Client: My target is VV2750, a UPF0231 family protein from Vibrio vulnificus, and my binder is an antibody Fv.

The target sequence: MDYEFKKNILDGHYYCHCSMDHEIVGRWVQEEIGKESTKIAQVLALIVAARSNPTEELCLNGTEISLMICGDEVTVQDNALLHSYELEAESEFELYDCESVACCGLEDFEQLIQQWQLFVRR

The starting design: VH: QVQLVQSGAEVKKPGSSVKVSCKASGYNFNNFRISWVRQAPGQGLEWMGRILPALGTTNYAQKFQGRVTITADKSTSTAYMELSSLRSEDTAVYYCAREGLPLFAPHVFLYWGQGTTVTVSS VL: QSVLTQPPSASGTPGQRVTISCSGSSSNIGSYSVNWYQQLPGTAPKLLIYDNKRPRRGVPDRFSGSKSGTSASLAISGLQSEDEADYYCAAWDSSLSAVVFGGGIKLTVL

Predicted complex (target, then binder):
Amino acid sequence: MDYEFKKNILDGHYYCHCSMDHEIVGRWVQEEIGKESTKIAQVLALIVAARSNPTEELCLNGTEISLMICGDEVTVQDNALLHSYELEAESEFELYDCESVACCGLEDFEQLIQQWQLFVRR
Amino acid sequence: QVQLVQSGAEVKKPGSSVKVSCKASGYNFNNFRISWVRQAPGQGLEWMGRILPALGTTNYAQKFQGRVTITADKSTSTAYMELSSLRSEDTAVYYCAREGLPLFAPHVFLYWGQGTTVTVSS
Amino acid sequence: QSVLTQPPSASGTPGQRVTISCSGSSSNIGSYSVNWYQQLPGTAPKLLIYDNKRPRRGVPDRFSGSKSGTSASLAISGLQSEDEADYYCAAWDSSLSAVVFGGGIKLTVL
């Protein structure tokens, strides 16, 4: 997973663009976490908890995008999937897979969050 | 339309290995875990393990640790289960099954392959 | 031995309500959602109920699931002859790091 950070000085917003198949991870970082040090610290603590409890499913529910960590697997999902009450609807999002759901390794995810933390402090 | 199509029946001798394939179509293969479940004649269902194709990460039931290897080929959307050191009690129907998304329907087997009969006899 | 305990068989007559039980522990049913599968002879299992009580699309309303403590139940009201099948409960077990199944229950419609 490759990523690029940008600060737009005119609007003050911080942007995180992740490579193909991981676009929603970048959206989650910029929209759910942003520059808030308390939210960044919560995510880093969740990563520590996931390493200590590799058989547990640890969730962080966002307003529009949510995250789960289980063992070394990190999943980021658009909450729009929760608007369906039917299990088969999961497959209907295949045209939006990079916009609706992505998976990455825990080590890569931690590096992303640490690099984001450094970026937004500048 | 989601479909899982498995390789054909196999007859094996004790001590050999078998590799069963599961070709997936109709969804984004990388983002959904695939589990392998077997059923001996007249017996119940037994979970063997799973893979997340996006990361290649696996989880094996302890009974099969050291004998089972689950892999995925993202380019062909195909999962494989290889069971080594076969015994007569490994005679069973072997199923692949796709899980739901981690944050929506973890450990839910909505779509199943047709099953692959493996017979271990001398 | 199955990690989840089900009676080996159950029976009912057309139109009756039958309840199929599944007993587990705090490491599985007590902490994780229960799913139910129907298996007709010679076929792959078919999902009926997920997340304790949510029906799969196309499953008749006469199938319902519930969970209390470390036990779960599948109820079939208005029993029909096509309901004759094997039924399995399943859940994640964190102590085993595995999906665990009940031993299966053969439902006979008399």

Where does the antibody sit?

Consultant: Across target strands carrying M68, E73, Q77 and C103, a helical stretch around L82, and a loop bearing T55 and E57. All structures and outcomes here are computed from models of the interface, not measured. Numbering is sequential along each chain; antibody residues are marked VH or VL, and unmarked ones are the target's.

Client: With the starting design as the current lead, what do VH L52F and VH L103A do together?

Consultant: That mutant is far inferior by the score. In the lead, VH L52 in CDR-H2 rests against E73 and C103, while VH L103 in CDR-H3 covers S66, L67, M68 and Q77. The mutant cannot be placed reliably on the target, and neither mutation can be blamed individually.

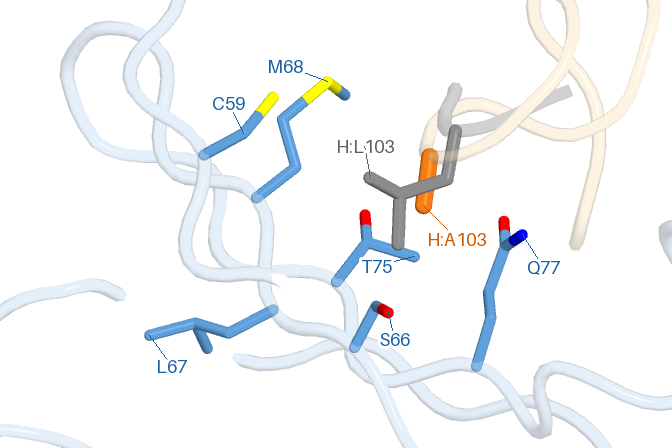
VH L103A near target S66, L67, M68 and Q77, with the old side chain gray, the new one orange and target residues blue. These views use one predicted model apiece and draw its polar contacts as dashes; a bond that most other predictions lack is treated as absent in the text.

Client: What about VH F32N with VH Y111H?

Consultant: The score is about level, so the lead stays. In CDR-H1, VH F32 has no lasting partner, whereas asparagine hydrogen-bonds to Y96. In CDR-H3, VH Y111 grazes E88 and S91, whereas histidine hydrogen-bonds to E90. But the antibody shifts and VH N28 loses D97, so gains and losses may cancel.

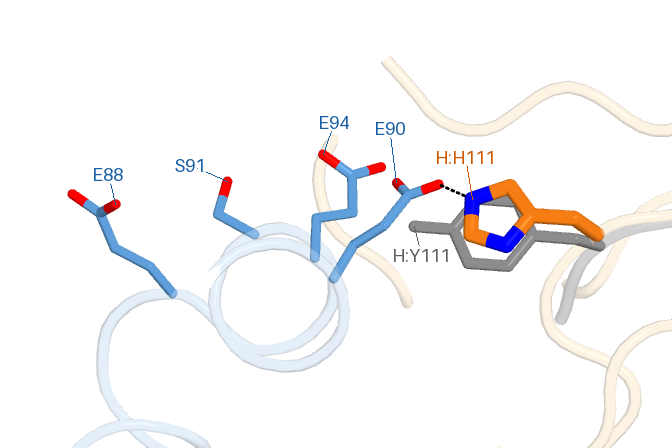
VH Y111H with target E88, E90, S91 and E94.

Client: And VH P102T, in CDR-H3?

Consultant: Predicted binding is essentially unchanged, and the proline stays. Its ring lies against M68 and T75; threonine trades that for a hydrogen bond to T75 as the pose moves, apparently an even exchange.

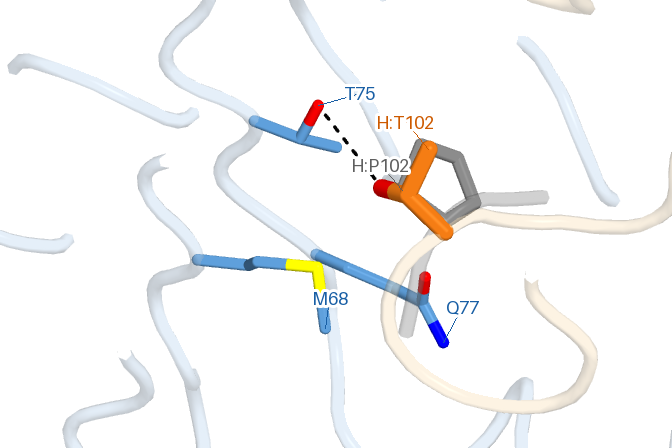
VH P102T beside target M68, T75 and Q77.

Client: How does VH H107T fare?

Consultant: It is expected to be a much weaker binder. This CDR-H3 histidine leans on E57 and hydrogen-bonds to it, and with threonine no dependable pose emerges. Since this is the only mutation, the position evidently matters, probably because its side chain must reach that carboxylate.

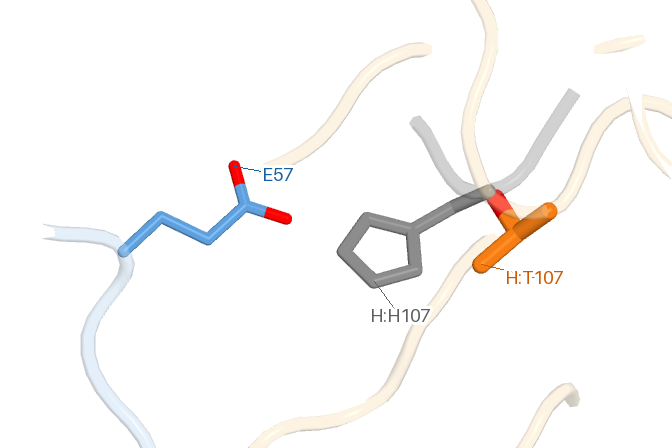
VH H107T with target E57.

Client: What happens with VH R33Q plus VH L101P?

Consultant: By the score it is greatly inferior, and its placement is uncertain. Glutamine removes the charge behind the CDR-H1 salt bridge from VH R33 to E73. Proline replaces a CDR-H3 leucine that touches Q77, and restricts the backbone too. Either or both could be responsible.

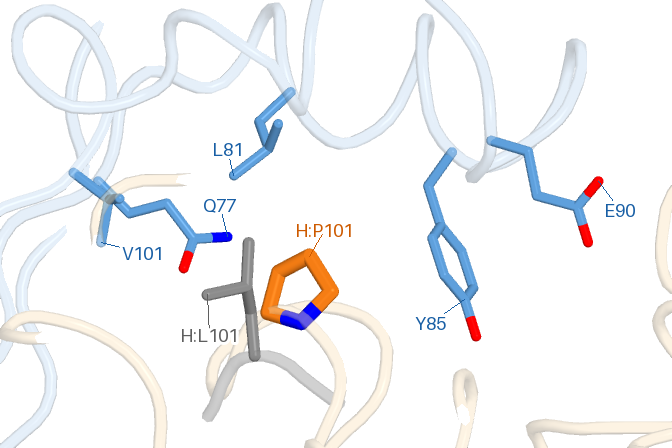
VH L101P with target Q77, L81 and Y85.

Client: And VH L55N together with VL Y32T?

Consultant: A far weaker binder is expected. VH L55 in CDR-H2 nestles against E73 and C104, while VL Y32 in CDR-L1 only brushes T55. Making that leucine polar could plausibly spoil its packing, but the mutant's pose is unreliable and the two effects cannot be separated.

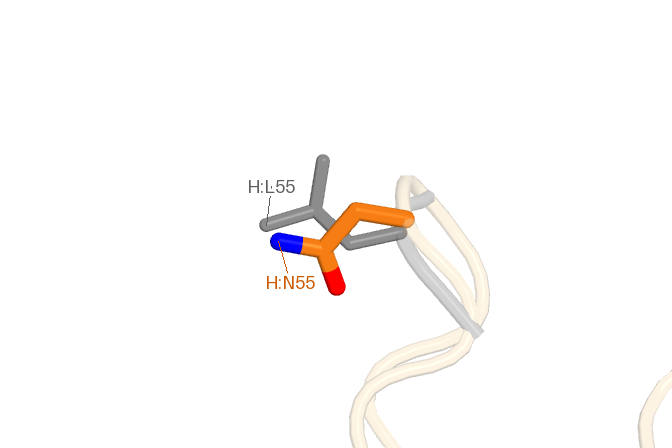
VH L55N, with the earlier binder laid onto the new pose and no target residue near enough to draw.

Client: What does VH L103A do alongside VH H107R?

Consultant: This mutant is superior by the score and becomes the current lead. Arginine keeps histidine's contact with E57, now as a salt bridge, and also hydrogen-bonds to the T55 backbone. A long, positive side chain seems well suited to this acidic loop. Alanine gives up S66, L67 and M68 but retains Q77, including a backbone hydrogen bond that needs no large side chain. The pose shifts, letting VH R33 pair with E57 too. Neither mutation earns sole credit, though VH L103 is evidently dispensable in this setting.

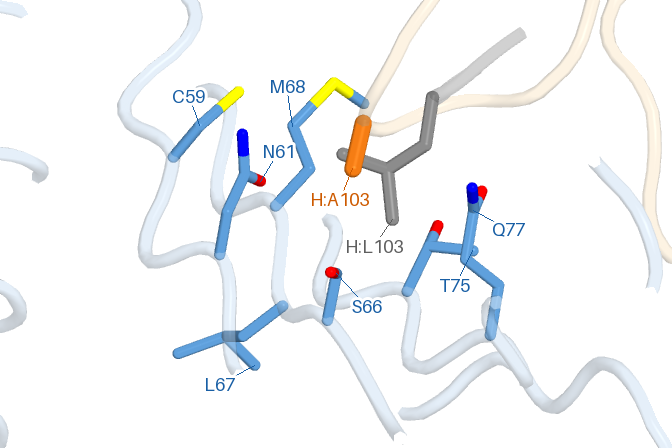
VH L103A among target S66, L67, M68, T75 and Q77.

Client: From that lead, how about VH E99P and VH G100P?

Consultant: The pair is expected to give a stronger binder, and both are carried forward. VH E99 in CDR-H3 holds a negative charge near E57; proline removes it and makes no steady contact itself. At VH position 100, a faint contact with Y85 becomes a faint one with Y96. Less repulsion and a stiffer loop are both plausible explanations. As the antibody resettles, VH R50 gains a salt bridge to E73 and VH A103 meets M68, although VH R33 lets go of E57.

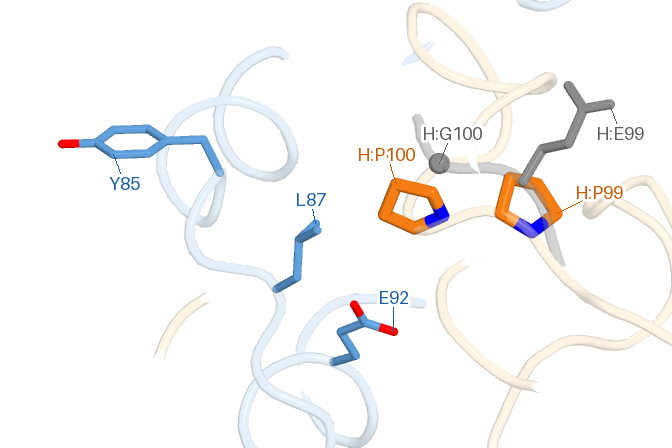
VH E99P and VH G100P with target Y85, L87 and E92.

Client: What comes of VH A103W?

Consultant: It roughly ties with the current lead, so alanine stays. Alanine touches M68 and T75; tryptophan touches C59 and M68, while VH P106 loses E57 and M68 in the shifted pose. The backbone hydrogen bond to Q77 persists with leucine, alanine and tryptophan, suggesting that side-chain size is secondary here.

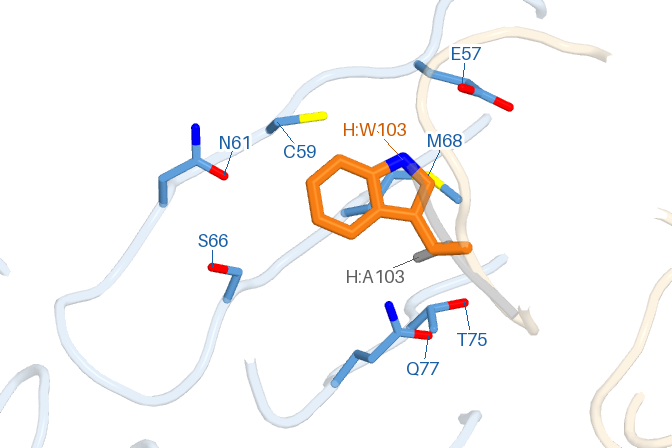
VH A103W with target C59, M68, T75 and Q77.

Client: And VH L101T?

Consultant: Expected binding is much the same, and the mutation is not kept. Leucine now lies against L81 and L82 on the helix, whereas threonine meets Y85 and Y96. The smaller, polar residue seems to compensate by finding other neighbours.

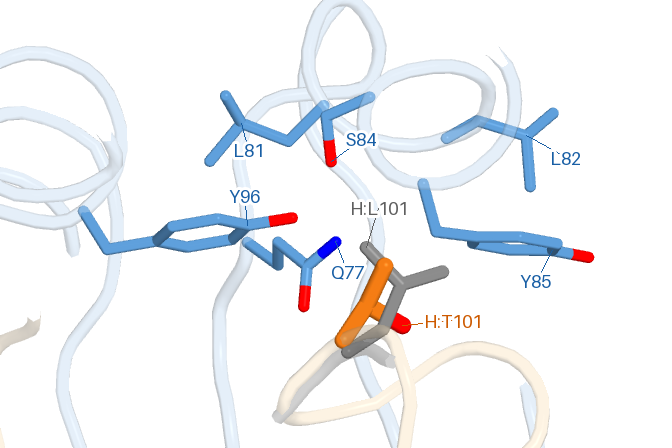
VH L101T near target L81, L82, Y85 and Y96.

Client: How about VH L52H with VL Y50W?

Consultant: The score hardly moves, leaving the lead in place. Histidine preserves leucine's contacts with E73 and C103. In the framework, VL Y50 only skims Y85, while tryptophan presses against it and adds a hydrogen bond. That gain may be offset by VH N31 and VH A54 losing C103.

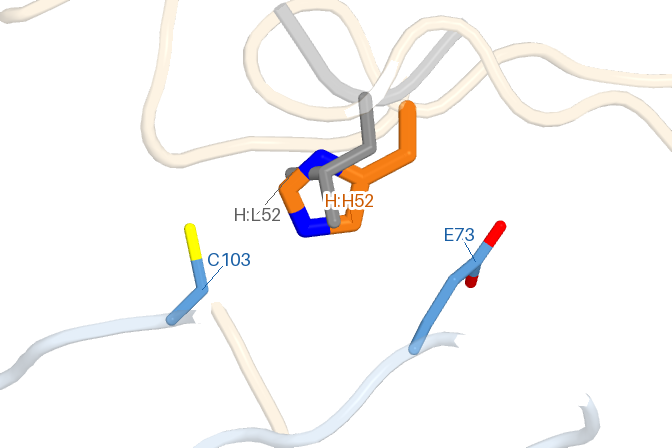
VH L52H beside target E73 and C103.

Client: What is the effect of VH R50Y?

Consultant: It is markedly inferior by the score. This CDR-H2 arginine forms a salt bridge with E73. Tyrosine still touches and hydrogen-bonds to E73, but is neutral; the pose also moves, pulling VH N31 and VH A54 off C103. I infer that a hydrogen bond cannot stand in for the charge here.

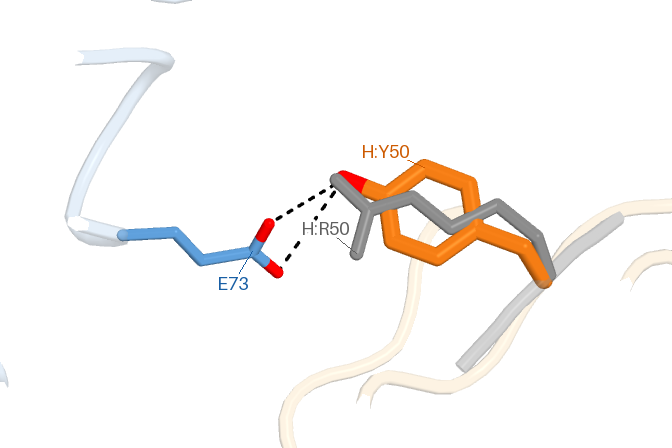
VH R50Y with target E73.

Client: And VH R50Y combined with VH Y111I?

Consultant: Compared with the current lead, it is expected to be a far weaker binder. The E73 salt bridge again becomes a hydrogen bond. VH position 111 remains peripheral, with tyrosine grazing E88 and E92 and isoleucine grazing A89 and E92. The single mutant suggests that losing the arginine is enough to explain this.

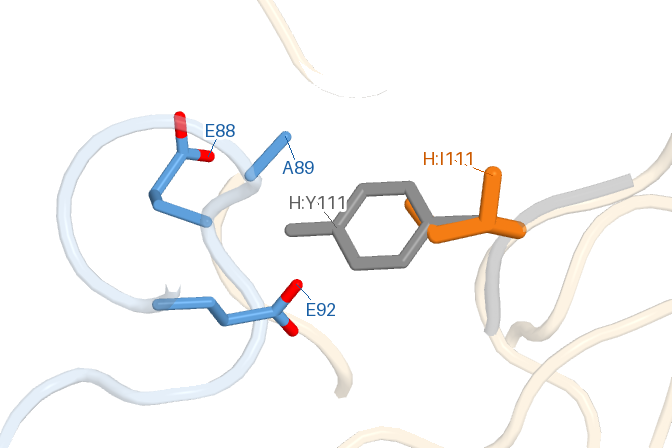
VH Y111I near target E88, A89 and E92.

Client: What does VH A105N do?

Consultant: It is superior by the score, and this mutant takes over as the current lead. Neither alanine nor asparagine at this CDR-H3 position holds a steady contact with the target, so direct contacts do not explain it. Neighbouring VH F104 gains Y85, which may reflect an effect on loop shape.

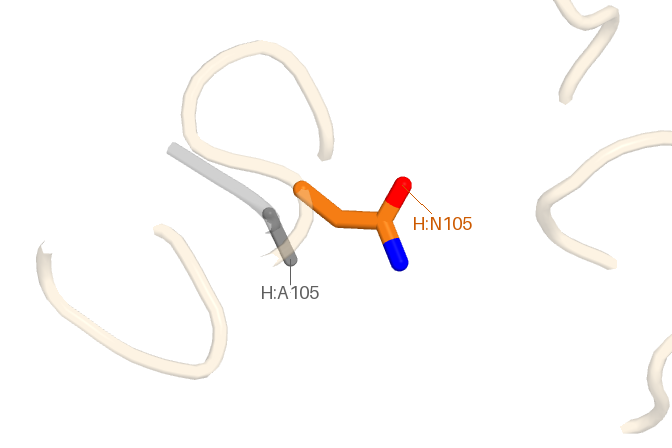
VH A105N, with no target residue close enough to draw.

Client: And VH Y27R with VH P100M?

Consultant: Predicted binding is comparable, so neither is adopted. VH Y27 in CDR-H1 scarcely reaches E94; arginine lies against E90, hydrogen-bonds to it through its own backbone, and also bonds to the L95 backbone. Methionine rests on Y85, as proline does in the current lead. Meanwhile VH R98 loses its salt bridge to E92, and VH L101 and VH F104 leave Y85, perhaps cancelling the gains.

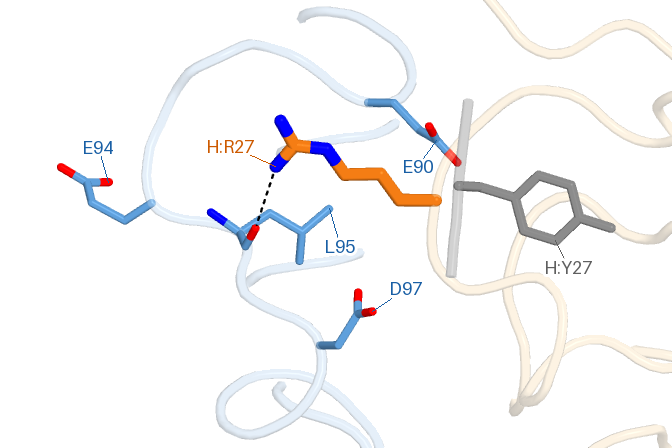
VH Y27R with target E90, E94, L95 and D97.

Client: Which design is best overall?

Consultant: The one carrying VH E99P, VH G100P, VH L103A, VH A105N and VH H107R, all in CDR-H3. It is far superior to the start by the score, and its interface is predicted with confidence.

Its sequence: VH: QVQLVQSGAEVKKPGSSVKVSCKASGYNFNNFRISWVRQAPGQGLEWMGRILPALGTTNYAQKFQGRVTITADKSTSTAYMELSSLRSEDTAVYYCARPPLPAFNPRVFLYWGQGTTVTVSS VL: QSVLTQPPSASGTPGQRVTISCSGSSSNIGSYSVNWYQQLPGTAPKLLIYDNKRPRRGVPDRFSGSKSGTSASLAISGLQSEDEADYYCAAWDSSLSAVVFGGGIKLTVL

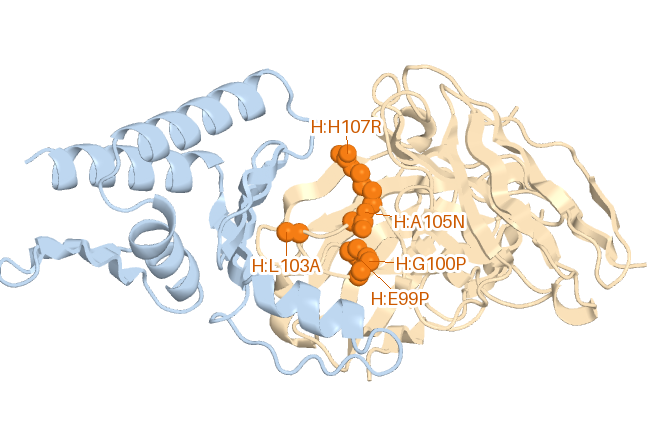
The whole final complex, with the target pale blue, the binder pale orange and side chains that differ from the start as orange spheres.

Client: So what does this target want from a binder?

Consultant: The predictions favor positive charge facing its glutamates: VH R33 and VH R50 at E73, and VH R107 at E57, with VH R98 and VL R57 pairing with E92 and E90. Around these, the modelled interface uses nonpolar packing, from VH L52 and VH L55 near C103 and from VH L101 and VH F104 on L82 and Y85. At VH position 103, alanine suffices to keep the backbone hydrogen bond to Q77. The predictions also favor the proline pair at VH 99 and 100 and asparagine at VH 105, possibly for loop shape.

They argue against tyrosine at VH 50 and a short side chain such as threonine at VH 107, and less certainly against an acid near E57 or giving up VH R33 or VH L55. Extra contacts at the rim bring little predicted benefit when they come at the cost of existing ones.